A glutamate in a loop just ahead of a β-strand marked the binding site on the target, a tail assembly chaperone from Caudoviricetes. In the starting minibinder, two arginines reached it from a helix while a tyrosine rested against it.

Target sequence: MAGRDEQETQVTQGRLDDYVEVWSNNVVDVRKLEKESRARRVSPEGEVTAEELAEHLEAGFGVTYRISTEDFTPLGGFRRKRKPLTDEQKAALGERLRGARS

Starting binder, 77 residues: DDFTFLVFYGGYTFLLEFEIRPDGRTANAFIYVKPDSERRFGAPVERVIVPSAEREALKAFARSRSRALYRAIKAAQ

The predicted pose of the binder on its target:
């Protein structure tokens, strides 16, 4: 396991990416990310038990996730979840925006 | 920015924004730091040219430079 002074979380985004990548060897951050349905673990990949993941971290390795840019920005973190708009609400919003730009 | 890195380390948030220069081989780096408790970054604390444009090299630079800045912050306290 990396010591506290060596634990960190990194968020990376390339301009053309449709995802944000998060790497962490911080146990607290990894536990939070494992609970987040919008974060997909890409390393270690596949079905991994909590015990196997803990062994991975104890061995000094980090965990990598990808999150859609629709759900996350590097500076803002996870976006607030919102109810999907109905077709009627989308139409009303579009009319309002067109009118505001007139 | 062509790449954006956030590094959360030691109670600080480090932001590194990279622009690939026209030569395609180097990058401008704009580096910011704040305590985790602060909502907004101020002006960049550093602007440098990195002798690579490769994603993995820029990741390594971000980690290394964040550590150096952290040490400088602690030395000043």
């Amino acid at each position: 396991m990396a010591g506290r002074d060596e634990q960190e979380t990194q968020v990376t985004q390339g301009r053309l990416d449709d995802y944000v990548e998060v790497w962490s060897n911080n146990v607290v951050d990894v536990r939070k990310l494992e609970k987040e349905s919008r974060a997909r673990r890409v390393s270690p990949e596949g079905e991994v038990t909590a015990e196997e993941l803990a062994e991975h971290l104890e061995a000094g390795f980090g965990v990598t996730y990808r999150i859609s840019t629709e759900d996350f920005t590097p500076l803002g973190g996870f976006r607030r979840k919102r109810k999907p708009l109905t077709d009627e609400q989308k139409a009303a919003l579009g009319e309002r925006l067109r009118g505001a730009r007139s | 920015d062509d790449f954006t890195f956030l590094v959360f380390y030691g109670g600080y948030t480090f932001l590194l924004e990279f622009e690939i220069r026209p030569d395609g081989r180097t990058a401008n780096a704009f580096i910011y730091v704040k305590p985790d408790s602060e909502r907004r970054f101020g002006a960049p604390v550093e602007r440098v040219i990195v002798p690579s444009a490769e994603r993995e090299a820029l990741k390594a630079f971000a980690r290394s430079r964040s550590r150096a800045l952290y040490r400088a912050i602690k030395a000043a306290q």

The binder's first strand paired with the target's strand through backbone hydrogen bonds to Thr9, Val11 and Gln13. On the target, that glutamate, Glu8, lay at one end with Asp5 and Glu6, Arg15 lay at the other, and Pro74 and Leu75 formed a nonpolar patch alongside. All structures and outcomes here were computed rather than measured, and real binding may differ.

## Variant 1: Asp2→Leu

Asp2→Leu, in the binder's opening loop, reduced predicted binding relative to the starting design, the first reference. Aspartate had formed a salt bridge and a backbone hydrogen bond with target Arg15. The variant could not be placed reliably, perhaps because leucine offered no complementary charge.

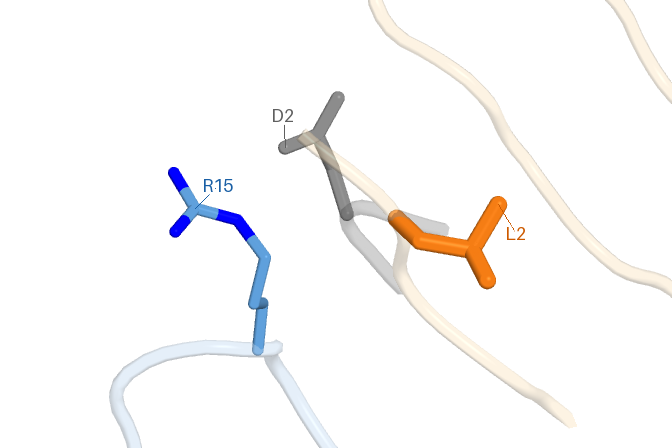
Asp2→Leu overlaid on the earlier pose near target Arg15, with the old side chain gray, the new one orange and target residues blue. The close-ups each come from a single predicted structure, whose polar contacts are dashed; the text goes by what most predictions agree on, which may be fewer bonds.

## Variant 2: Phe5→Leu

Phe5→Leu, in the binder's first strand, was predicted to be deleterious. The ring had rested against target Thr12. Leucine kept the position nonpolar, but its contacts were unknown because the modelled complex was uncertain.

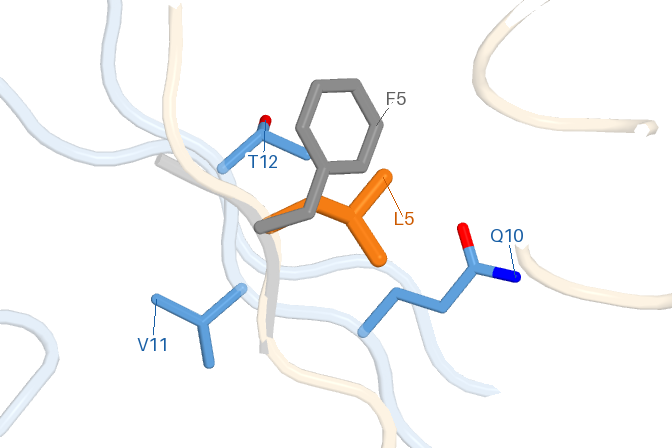
Phe5→Leu with target Gln10, Val11 and Thr12.

## Variant 3: Phe41→Leu

Predicted affinity was lower with Phe41→Leu, in a binder loop. Phenylalanine had only grazed target Leu75, yet no dependable binding arrangement emerged without it. So light a contact did not readily explain the result.

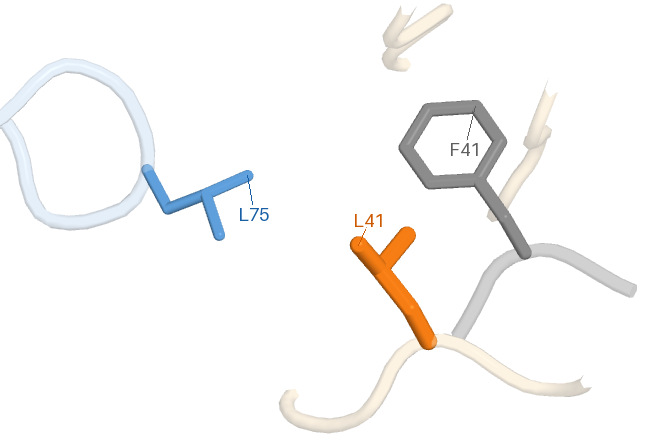
Phe41→Leu with target Leu75.

## Variant 4: Phe5→Gln and Lys59→Tyr

Combining Phe5→Gln with Lys59→Tyr was computed to be unfavorable. Phe5 had covered target Thr12, and Lys59, in the binder's helix, had paired with target Glu21. The complex became uncertain, and the loss of either nonpolar surface or positive charge could have been responsible.

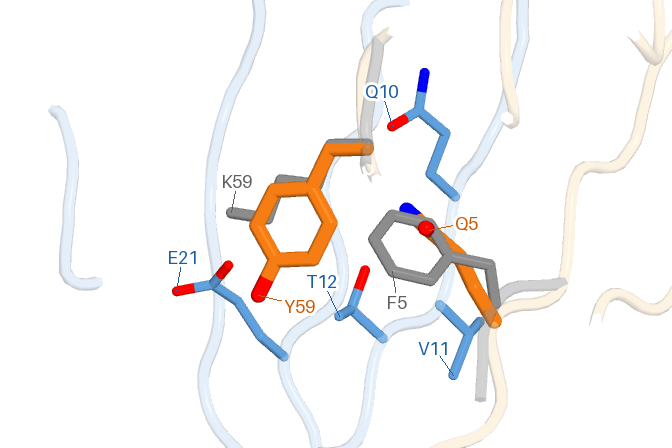
Phe5→Gln and Lys59→Tyr overlaid on the earlier pose, with target Gln10, Val11, Thr12 and Glu21.

## Variant 5: Tyr9→Arg

Tyr9→Arg, in the binder's first strand, greatly improved predicted binding and gave the new reference. Like tyrosine, arginine hydrogen-bonded to the backbone of target Asp5 and lay against Glu6 and Glu8, but it also formed salt bridges with both glutamates. A long, positive side chain probably suited this acidic cluster better than a neutral ring.

Elsewhere, binder Phe3 and Phe5 gained packing along the target strand, while binder Leu15 left target Leu75 and binder Arg63 left target Glu8.

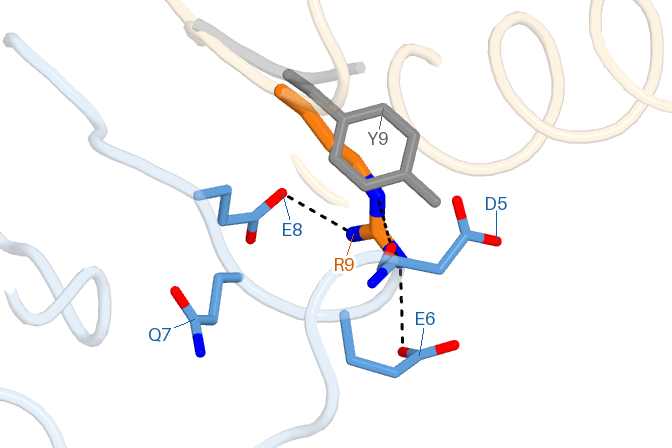
Tyr9→Arg with target Asp5, Glu6, Gln7 and Glu8.

## Variant 6: Arg9→Glu and Arg67→Ala

The predicted effect of Arg9→Glu with Arg67→Ala was negative. Both binder arginines had formed salt bridges with target Glu8. In a shifted pose, Glu9 hydrogen-bonded to target Gln10 but brought a like charge near Glu8, which Ala67 hardly reached from the helix. Poorer charge matching was the likely cause, though the two contributions could not be separated.

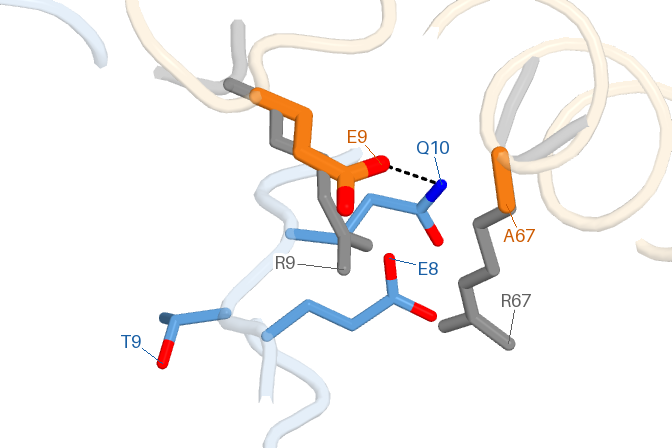
Arg9→Glu and Arg67→Ala with target Glu8, Thr9 and Gln10, the old binder overlaid on the new pose.

## Variant 7: Arg63→His

Arg63→His, in the binder's helix, lowered predicted affinity. Arginine had leaned on target Gln10, whereas histidine hydrogen-bonded to target Glu8. Binder Phe8 also lost its packing against target Val11, so accommodating the ring may have cost more than the new bond returned.

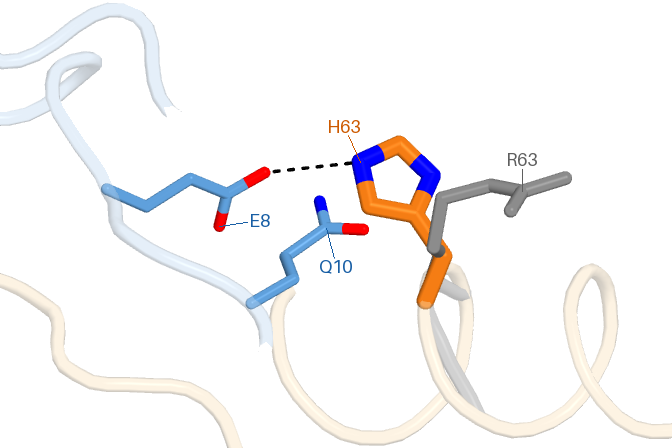
Arg63→His with target Glu8 and Gln10, the old binder overlaid on the new pose.

## Variant 8: Thr4→Ser

Predicted binding was reduced by Thr4→Ser, in the binder's first strand. Both residues made the same backbone hydrogen bond with target Gln13, so the contacts offered no explanation. Threonine's β-branch, which generally favors strands, may have mattered.

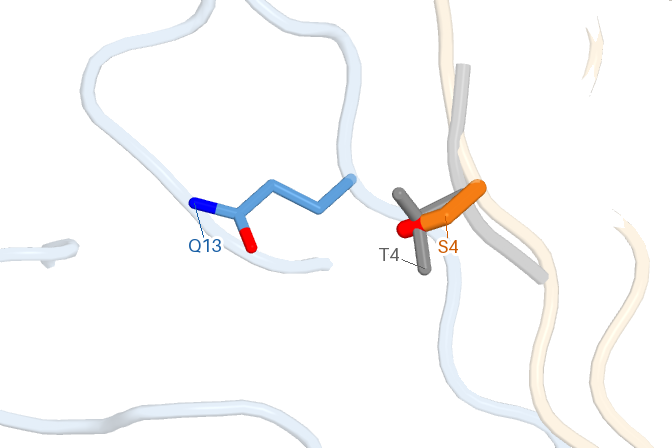
Thr4→Ser with target Gln13.

## Variant 9: Phe3→Leu and Phe30→Met

Phe3→Leu with Phe30→Met was predicted to be beneficial, and both were carried forward. In the binder's first strand, Phe3 had spanned target Thr12, Gln13 and Gly14. Leucine kept only Thr12, while binder Asp1 settled against Gly14. Position 30, in the third strand, had no persistent target contact before or after, but neither substitution could be credited alone.

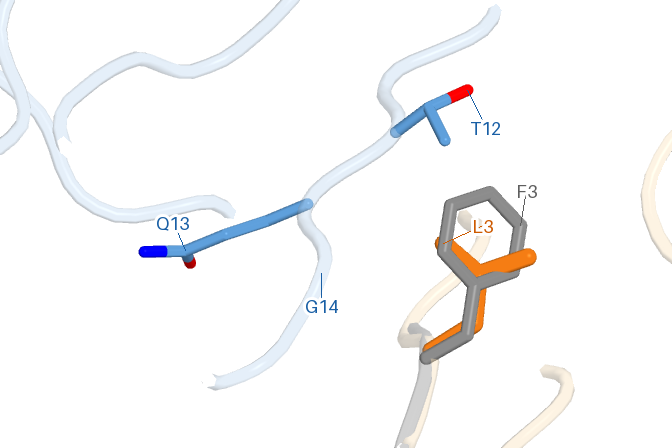
Phe3→Leu with target Thr12, Gln13 and Gly14.

## Variant 10: Arg9→Asn

With Arg9→Asn, predicted affinity was much lower. Asparagine retained the hydrogen bond to target Asp5 and the packing against Glu8, but lost the Glu8 salt bridge and the contact with Glu6. Binder Asp1 also lost contacts. The comparison again suggested that position 9 needed positive charge and reach.

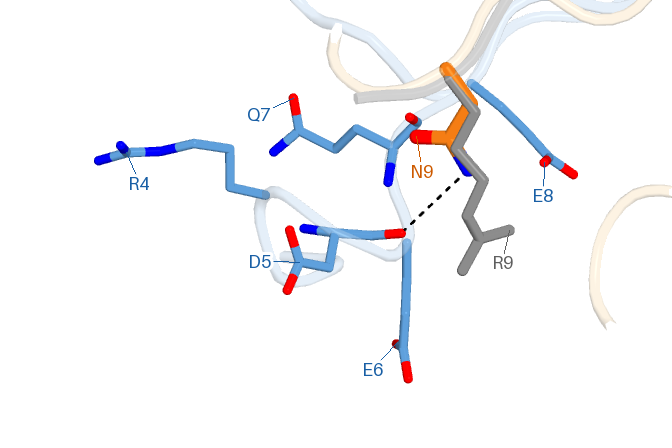
Arg9→Asn with target Arg4 through Glu8.

## Variant 11: Leu3→Ser

Leu3→Ser was computed to be strongly unfavorable. Leucine had packed against target Thr12, whereas serine only skimmed Gln13, Gly14 and Arg15, and binder Asp1 lost its hydrogen bonds to the target backbone. A small polar side chain apparently could not replace the nonpolar cover over Thr12.

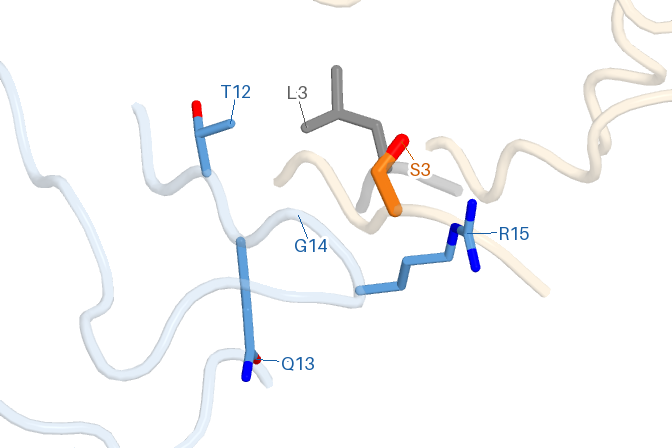
Leu3→Ser with target Thr12 through Arg15.

## Variant 12: Asp1→Pro and Phe5→Val

Asp1→Pro with Phe5→Val left predicted binding essentially unchanged, and the reference stood. Asp1 had hydrogen-bonded to the backbone of target Arg15 and Leu16, while proline merely brushed Arg15. Val5 kept target Gln10 but lost Thr12, and binder Val7 moved from target Glu8 to Gln10. A ring at position 5 thus seemed dispensable in this setting, possibly because valine suits strands.

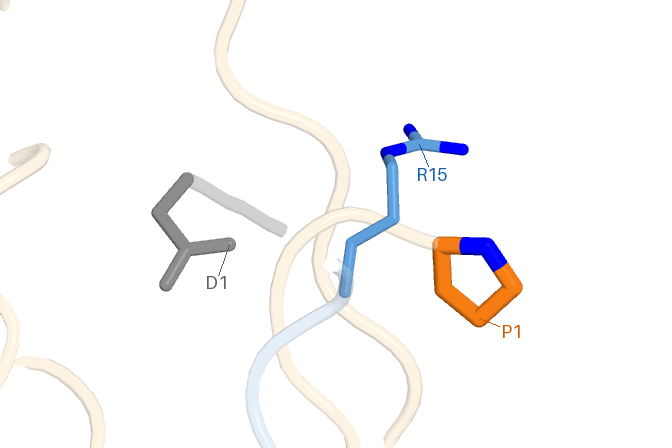
Asp1→Pro with target Arg15, the old binder overlaid on the new pose.

## Variant 13: Arg63→Ala

Arg63→Ala was predicted to be neutral and was not retained. Alanine scarcely reached target Gln10, against which arginine had rested, suggesting that this contact contributed little.

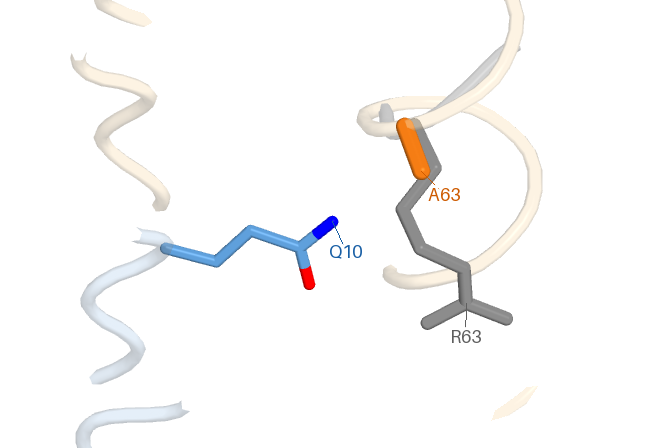
Arg63→Ala with target Gln10.

## Variant 14: Leu6→Val

Leu6→Val, midway along the binder's first strand, gave higher predicted affinity and became the reference. Valine preserved the backbone hydrogen bond with target Val11 and the packing against Pro74 and Leu75, and binder Thr4 regained a contact with Pro74. The shorter, β-branched side chain may have steadied the strand and fitted the patch more closely.

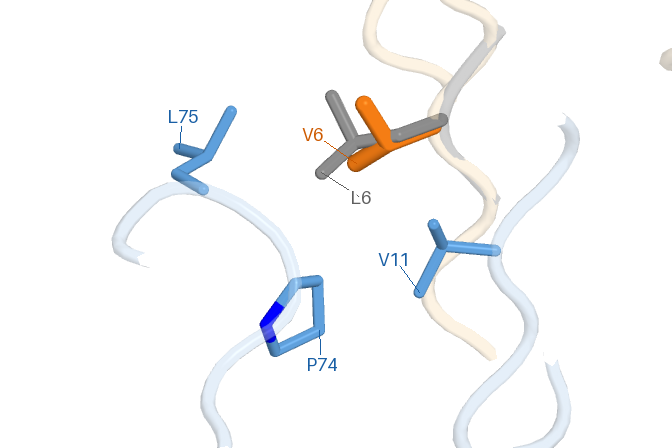
Leu6→Val with target Val11, Pro74 and Leu75.

## Variant 15: Leu3→Pro and Val6→Met

Together, Leu3→Pro and Val6→Met had a strongly negative predicted effect. Methionine kept valine's contacts, but proline lost target Thr12, the binder shifted, and its Thr4 left target Pro74. Proline could have distorted the strand, or methionine could have crowded the patch; neither was tested alone.

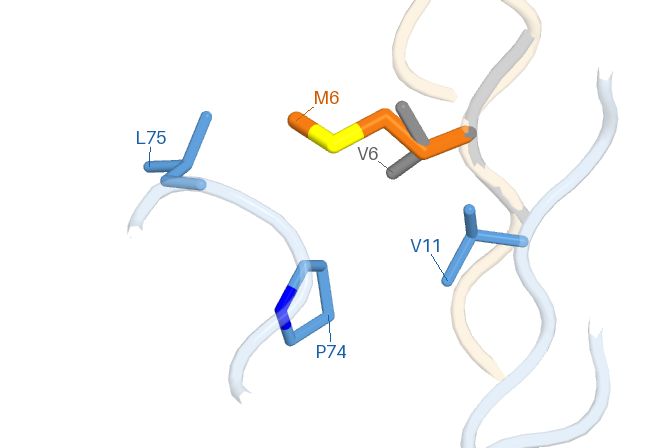
Val6→Met with target Val11, Pro74 and Leu75, the old binder overlaid on the new pose.

## Variant 16: Phe41→Glu

Phe41→Glu greatly reduced predicted binding. In the reference, the ring now packed against target Leu75, whereas glutamate found no lasting partner. The pose moved, and binder Thr4 and Val6 both lost target Pro74. Since leucine had also been unfavorable here, a large aromatic group probably helped seat the binder on this patch.

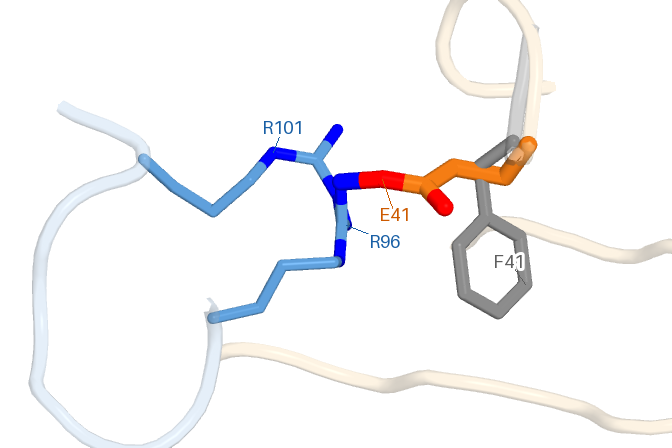
Phe41→Glu with target Arg96 and Arg101, the old binder overlaid on the new pose.

## Variant 17: Arg55→Asp

Predicted affinity was about the same with Arg55→Asp, in the binder's helix, so the reference remained. The salt bridge to target Asp17 disappeared, as did binder Asp1's hydrogen bonds to target Arg15 and Leu16. These interactions apparently added little, as is common where water competes for polar groups.

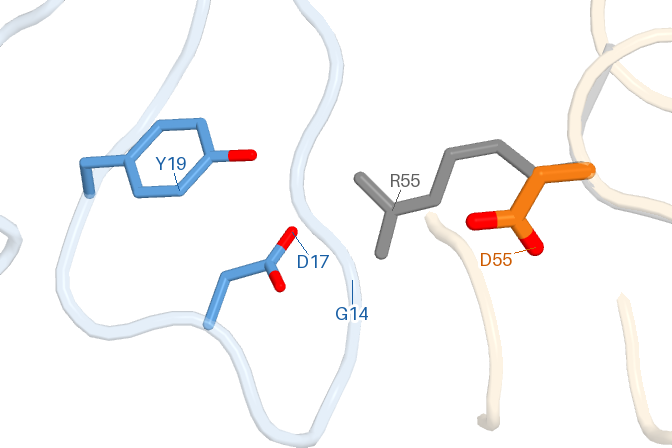
Arg55→Asp with target Gly14, Asp17 and Tyr19.

## Variant 18: Arg63→Tyr

Arg63→Tyr was computed to be unfavorable. Both side chains lay against target Gln10, leaving the difference unexplained by contacts. With alanine tolerated and histidine disfavored, rigid rings may have fitted this helix position poorly.

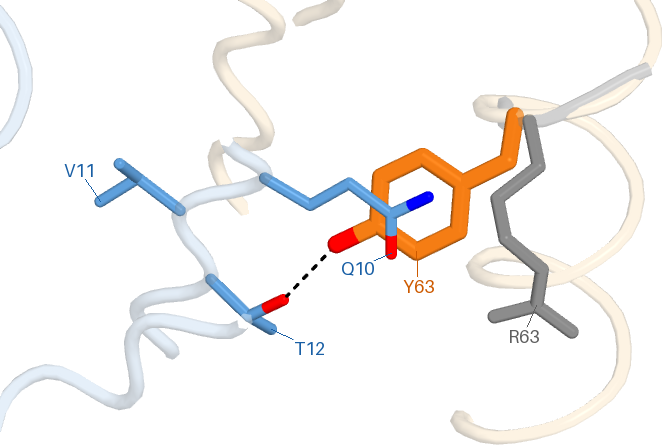
Arg63→Tyr with target Gln10, Val11 and Thr12.

## What the predictions favored

The best design was variant 14, which carried Phe3→Leu, Leu6→Val, Tyr9→Arg and Phe30→Met. Its predicted binding was greatly improved over the start, and its interface was modelled with confidence.

Final binder: DDLTFVVFRGGYTFLLEFEIRPDGRTANAMIYVKPDSERRFGAPVERVIVPSAEREALKAFARSRSRALYRAIKAAQ

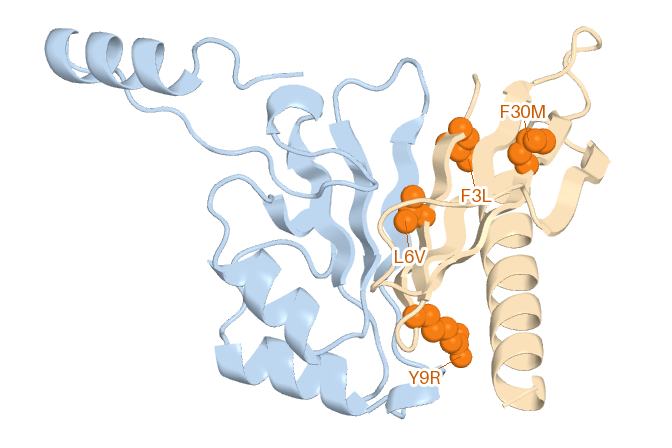
The final complex, with the target pale blue, the binder pale orange and side chains that differ from the start as orange spheres.

The predictions favored a binder strand paired with the target's strand and matched in charge at both ends: Arg9, accompanied by Arg67, at target Glu8, and Asp2 at target Arg15. Between them, they favored a sizeable nonpolar residue such as Leu3 over target Thr12, and β-branched Thr4 and Val6 with aromatic Phe41 at the target's Pro74 and Leu75. Phenylalanine was preferred to leucine at position 5, although valine was tolerated alongside Pro1.

The choices to avoid, by these predictions, were neutral or acidic residues at binder position 9, leucine at 2, serine at 3 or 4, leucine or glutamate at 41, rings at 63, and Pro3 combined with Met6. The side-chain contacts of Arg55 and Arg63 could each be given up at little predicted cost.